# Reshaping a minibinder for an MbtH-like domain-containing protein

The target, an MbtH-like domain-containing protein: MTIENSSESQRYKVVCNHEEQYSIWPADRENALGWNDAGLSGTKQECLDYIEENWTDMRPLSLRQQMDGKQGS

The starting minibinder, 81 residues long: MKKPIRIKEITITKVDGITTITFYLDGNVIAEITTSKDVIDAHGMTEEDENGDVWLAASYIYEDENGNLNPPVVYEKIKKQ

Predicted complex (target, then binder):
């Protein structure tokens, strides 16, 4: 039993939902309902970097459409 | 739309079955989330809207009693002063 855990870090992947929100997820676990793979797996840091690069509008899609839809008449 | 900034300092503390996830910016607490769930990990980002207000998008992973993982996502305006 090791307190330092295994020599292998928990591998993660990036998942994305219908609201275009992103999260990290353990790479060896099934996705929650409504979440899909976003196309990256790796270390936690790699996944967080991916999210930082790709999640450029954090507003949930439904809120974003509500806010932007006012301009569309 | 401005590019969100990842929060680099997050602590997860569990006391008496209550988990507190604390988000820091420049050494200051900007948000706290409490839950009775066993949190495995968390992440968060902030963005500034067109009015200058700052918003937090945070997610944490917990394992329910059936062994299923869930990533609730929080999107809310954080304190500013």
């Amino acid at each position: 039993m090791t307190i330092e855990n295994s020599s292998e870090s928990q591998r993660y992947k990036v998942v994305c939902n219908h609201e275009e929100q992103y999260s990290i997820w353990p790479a060896d676990r099934e996705n929650a309902l409504g979440w899909n793979d976003a196309g990256l797996s790796g270390t936690k840091q790699e996944c967080l970097d991916y999210i930082e690069e790709n999640w450029t509008d954090m507003r949930p899609l439904s809120l974003r459409q509500q806010m932007d839809g006012k301009q569309g008449s | 739309m401005k590019k969100p900034i990842r929060i680099k300092e997050i602590t997860i503390t569990k006391v008496d079955g209550i988990t507190t996830i604390t988000f820091y910016l420049d050494g200051n607490v900007i948000a706290e989330i409490t839950t009775s769930k066993d949190v495995i990990d968390a992440h968060g980002m902030t963005e500034e809207d067109e009015n200058g207000d700052v918003w937090l998008a945070a997610s944490y992973i917990y394992e329910d009693e059936n062994g299923n993982l869930n990533p609730p996502v929080v999107y809310e305006k954080i304190k500013k002063q």

The target's site includes strand residues Y12, S23, I24 and W25, a helical stretch from K44 to E53, and loops bearing R29, W35, W55 and M58. All structures and binding outcomes here come from computation, not measurement. Each candidate adds swaps to the reference, the best design so far.

## Candidate 1

Problem: Binder D41 contacts target Y12 and K44, A42 grazes K44, and H43 and S59 hydrogen-bond to target S23. What does D41Q/A42D/H43M/S59Q do?

Solution: Computed binding goes down sharply, and no reliable pose emerges. Losing D41's salt bridge and H43's hydrogen bond may contribute, but neither swap is isolated.

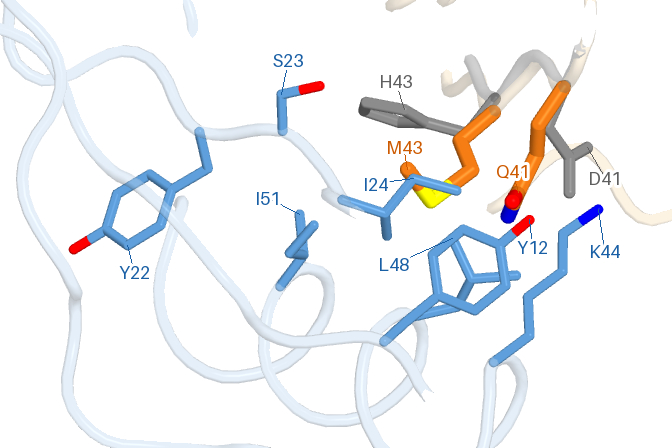
H43M and D41Q overlaid on the reference pose near target Y12, S23 and K44, with old side chains gray, new ones orange and target residues blue. These views use one predicted model apiece and draw its polar contacts as dashes; some don't hold up in repeat predictions, and the text doesn't count them.

## Candidate 2

Problem: Binder I5 grazes target E52, S36 makes no lasting contact, and D41 pairs with target K44. How does I5K/S36K/D41E fare?

Solution: It ranks about the same and is set aside. E41 keeps the salt bridge and the hydrogen bond to target Y12, suggesting that either acid fits.

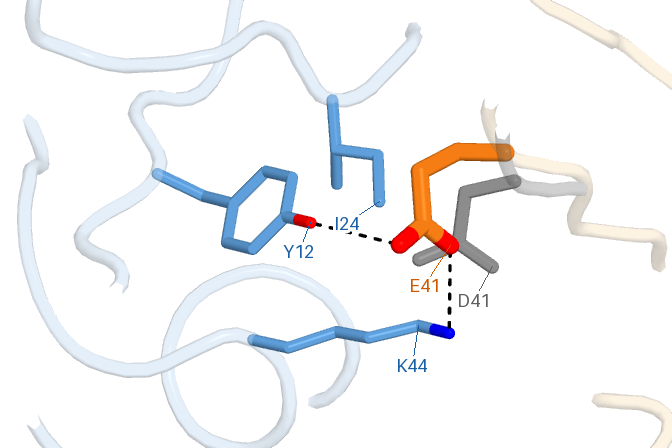
D41E beside target Y12, I24 and K44.

## Candidate 3

Problem: Binder I40, in strand 4, has no stable target contact. What follows from I40V?

Solution: Predicted affinity is essentially unchanged, so I40 stays. Elsewhere, binder E63 gains a salt bridge to target R29 while H43 loses its hydrogen bond to target S23, perhaps an even trade.

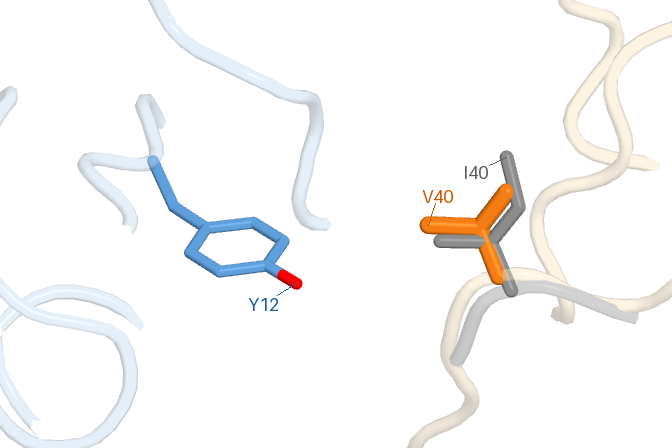
I40V with target Y12.

## Candidate 4

Problem: In binder strand 6, G67's backbone bonds to target R29, V73 meets target Q21 and W35, and Y75 lies against target M58, R59, P60 and L63. What about G67Y/V73H/Y75L?

Solution: It ranks far worse, with no dependable pose. Replacing a flexible glycine, a nonpolar valine and a broad aromatic ring together probably spoils this strand's fit.

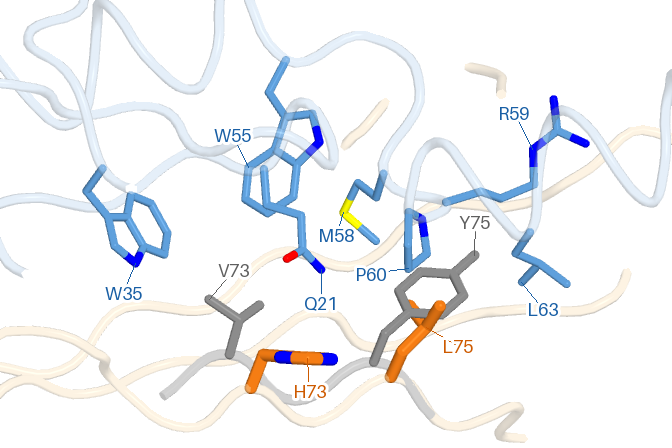
Y75L and V73H overlaid on the reference pose near target Q21, W35, M58 and P60.

## Candidate 5

Problem: Binder E47 bonds to target M58's backbone, close to acidic D57. Binder I5 grazes target E52, D41 contacts Y12 and K44, and P72 has no regular partner. What does I5K/D41E/E47Q/P72E do?

Solution: Computed binding goes up, and this becomes the reference. Q47 hydrogen-bonds to the backbones of both target T56 and M58. Since I5K and D41E change little in candidate 2, relief of repulsion from D57 is a plausible reason, though P72E cannot be excluded.

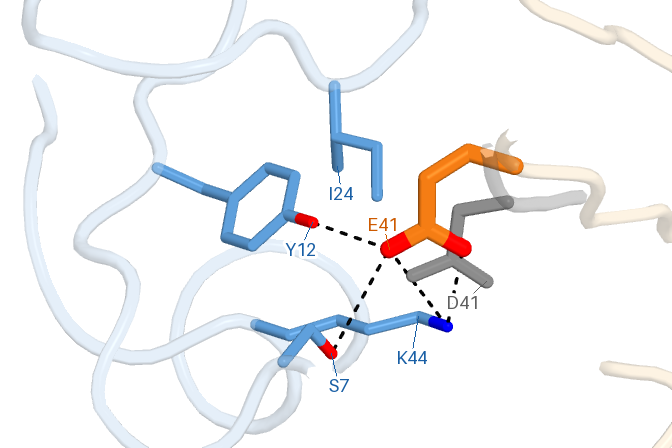
D41E among target S7, Y12, I24 and K44.

## Candidate 6

Problem: Binder T35 and E65 lack lasting contacts, and N70 only brushes target W25. How does T35E/E65K/N70H compare?

Solution: It is predicted to bind more tightly, and all three swaps carry forward. H70 still just brushes W25, and binder S59 loses its hydrogen bond to target S23. The contacts do not explain the gain.

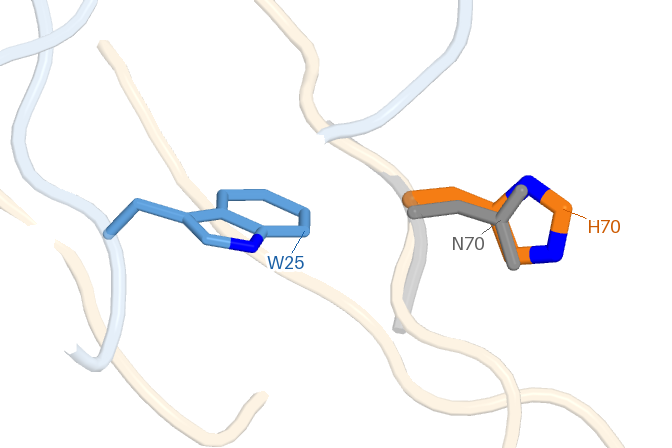
N70H beside target W25.

## Candidate 7

Problem: Binder P4 rests on target T56 and M58, E41 pairs with K44, and H43 sits against S23, I24 and L48. What comes of P4Y/E41K/H43N?

Solution: Predicted affinity is far lower, and the binder's placement is uncertain. Lysine at 41 would put a positive charge beside target K44, a possible source of repulsion, although the other swaps may matter too.

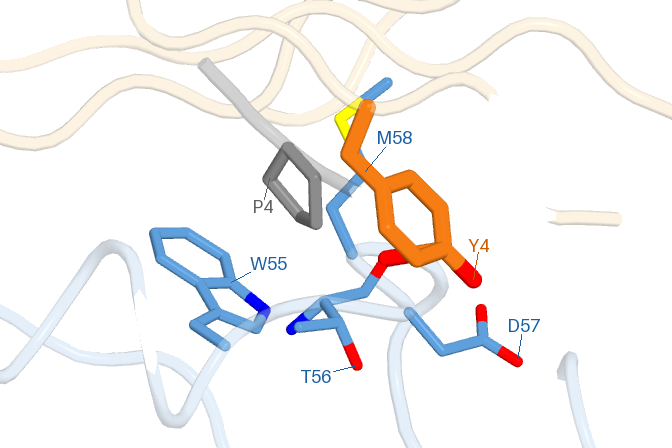
P4Y near target W55, T56, D57 and M58.

## Candidate 8

Problem: Binder E41 and A42 sit by target K44, Q47 bonds to the target backbone, and P71 nestles among target W25, A32 and W35. How does E41W/A42F/Q47N/P71A rank?

Solution: It ranks much worse and yields no trustworthy pose. The new rings may crowd K44, which loses its acidic partner, while the smaller N47 and A71 may fall short of their contacts.

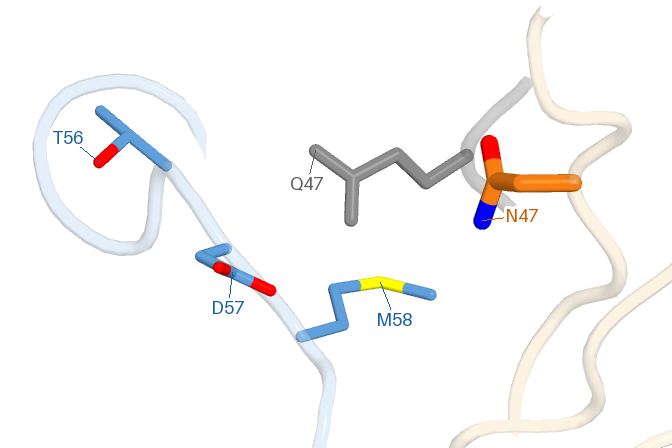
Q47N overlaid on the reference pose near target T56, D57 and M58.

## Candidate 9

Problem: Binder S36 lies in a loop without persistent target contact. What does S36K do alone?

Solution: Computed binding holds about level, and the swap is dropped. The lysine finds no partner either, which probably explains the indifference.

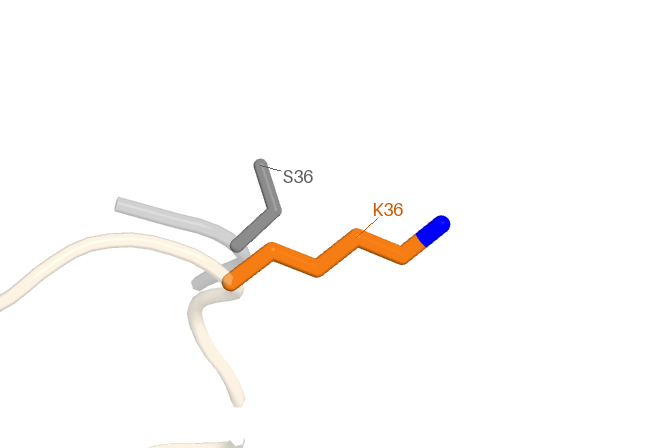
S36K, with no target residue close enough to draw.

## Candidate 10

Problem: Binder K77 lies in strand 6 without persistent target contact. What does K77L do alone?

Solution: Predicted affinity is higher, and L77 joins the reference. It makes no stable contact either, so the interface offers no explanation. An effect on the binder's own fold is conceivable.

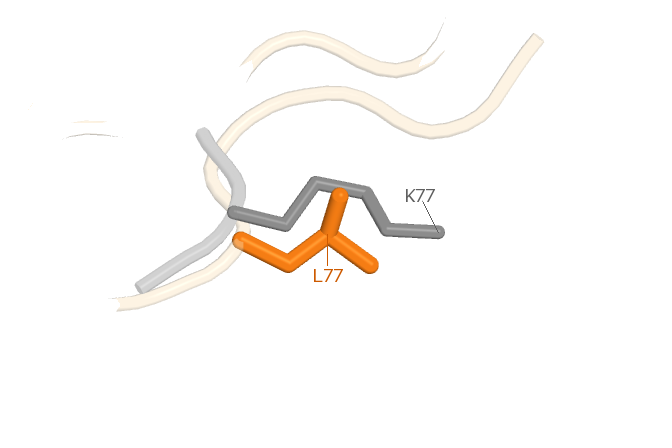
K77L, with no target residue close enough to draw.

## Candidate 11

Problem: Binder E41 pairs with target K44, H43 bonds to S23, and Y75 covers the target loop from M58 to P60. What happens with E41R/H43T/Y75D?

Solution: The swaps are predicted to weaken binding greatly, leaving no convincing pose. Arginine may repel K44, threonine offers less surface than histidine, and aspartate cannot mimic an aromatic face. Any of these could be responsible.

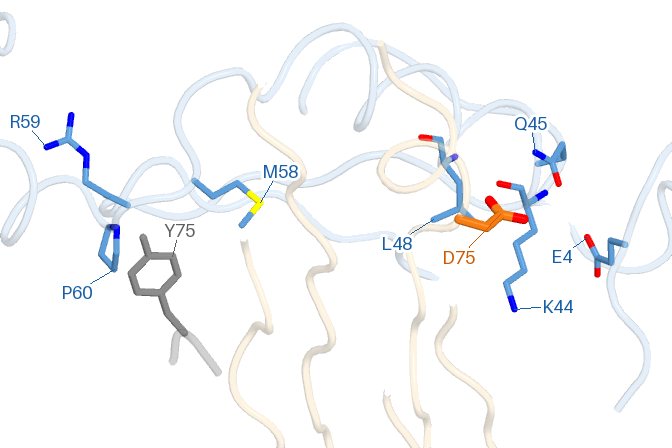
Y75D overlaid on the reference pose, with target residues including M58, R59 and P60.

## Candidate 12

Problem: Binder A42 grazes target K44, H43 bonds to S23, M45 lies against I51, E52, W55 and M58, and L69 covers W25, P26 and R29. How does A42D/H43Y/M45F/L69R fare?

Solution: Computed binding goes down steeply. Y43 retains histidine's contacts, but F45 loses target W55, and R69 loses P26 while bringing positive charge near R29. That repulsion may contribute, as may the hydrogen bonds lost by binder G67 and R6.

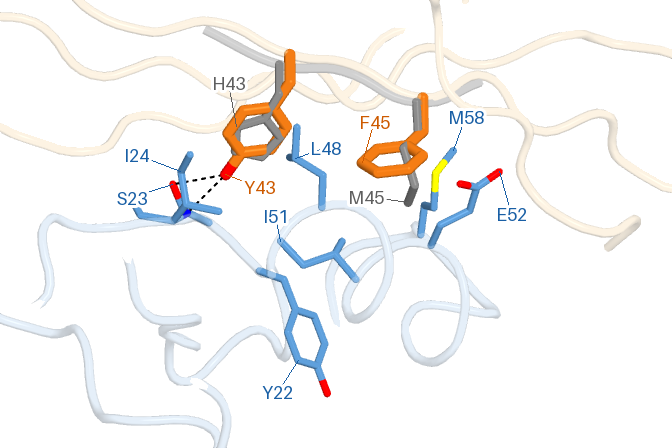
H43Y and M45F near target S23, I24, L48, I51 and M58.

## Candidate 13

Problem: Binder R6, in a loop, leans on target L48 and forms salt bridges with D49 and E52. What does R6K change?

Solution: The ranking barely moves, so R6 stays. Lysine keeps the D49 bridge but gives up the E52 bridge and L48, suggesting that arginine's full network is dispensable.

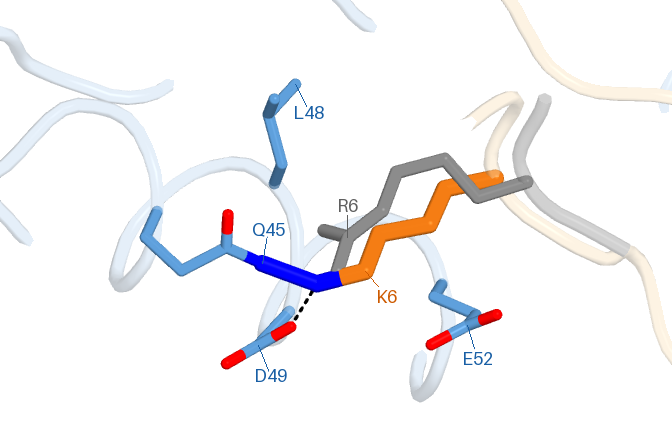
R6K beside target Q45, L48, D49 and E52.

## Candidate 14

Problem: Binder L69 rests against target W25, P26 and R29. How does L69F compare?

Solution: Predicted affinity is similar, and leucine remains. Phenylalanine touches the same residues, so this patch seems to accept either nonpolar side chain without rewarding extra size.

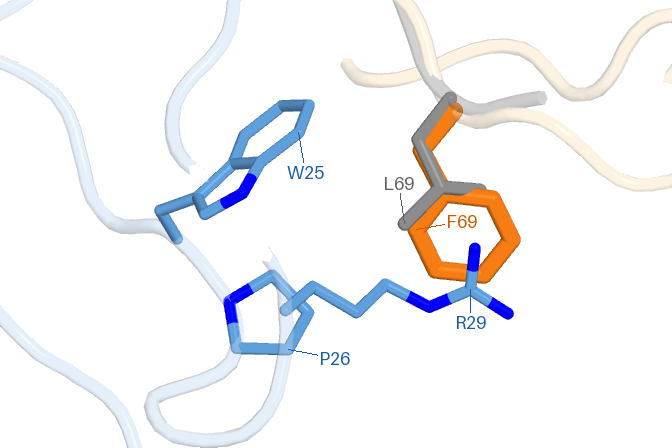
L69F against target W25, P26 and R29.

## Candidate 15

Problem: Binder R6 pairs with target D49 and E52, K14 has no lasting contact, and S59 now only skims target Y22 and S23. What follows from R6M/K14R/S59E?

Solution: This candidate ranks better and becomes the reference. M6 gives up the salt bridges and lies against target L48, I51 and E52, E59 meets S23 and W55, and R14 finds no partner. Added packing may outweigh the lost charge pairs, but no single swap can be credited.

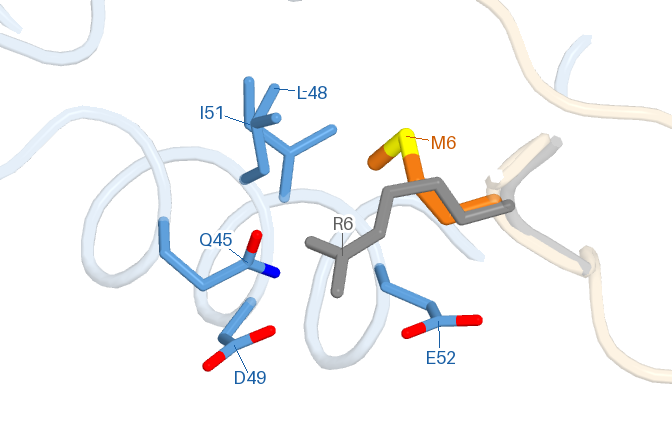
R6M beside target L48, D49, I51 and E52.

## Candidate 16

Problem: Binder P4 sits in a loop against target T56 and M58. What does P4W do?

Solution: It is predicted to bind much more weakly, so proline stays. W4 adds contact with target E52 and a hydrogen bond to W55's backbone, but binder M45 loses E52 and Q47 loses its bond to M58. The bulky ring probably displaces these neighbors.

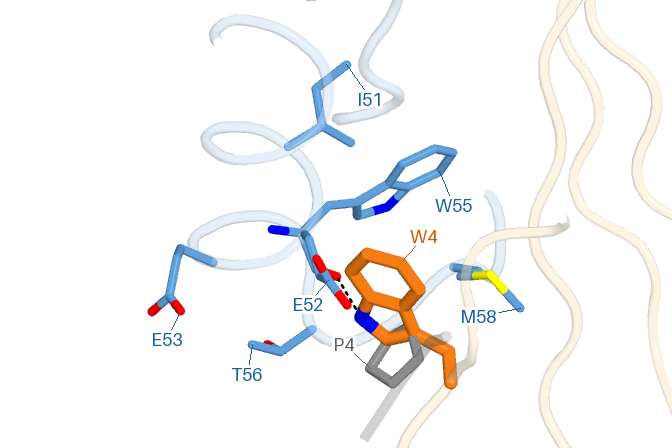
P4W near target E52, W55, T56 and M58.

## What the target wants

Candidate 15 is the best overall and ranks far better than the start. It carries I5K/R6M/K14R/T35E/D41E/E47Q/S59E/E65K/N70H/P72E/K77L.

Its sequence: MKKPKMIKEITITRVDGITTITFYLDGNVIAEITESKDVIEAHGMTQEDENGDVWLAAEYIYEDKNGNLHPEVVYELIKKQ

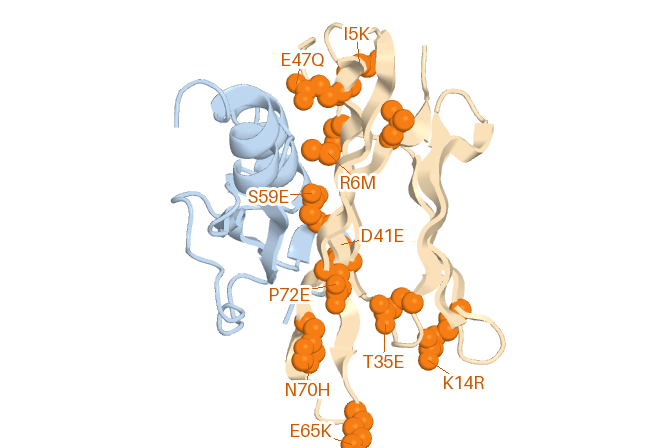
The whole final complex, with the target pale blue, the binder pale orange and side chains that differ from the start as orange spheres.

In binder strand 4, the predictions favor an acid at 41 for target Y12 and K44, histidine at 43 for S23 and I24, methionine at 45 for I51 and W55, and neutral glutamine at 47 for the backbone around D57. In strand 6, they favor keeping G67 and the largely nonpolar surface of L69 (or F69), P71, V73 and Y75 across target W25, W35 and P60. Binder M6 and E59 add packing, and compact proline is preferred to tryptophan at 4. Leucine at 77 helps computed binding without steady contact.

The predictions disfavor designs that put positive charge beside target K44 or R29, add large rings at binder position 4, or remove the ring at 75. Most of these preferences rest on grouped swaps, so they are firmer as a pattern than for any one position.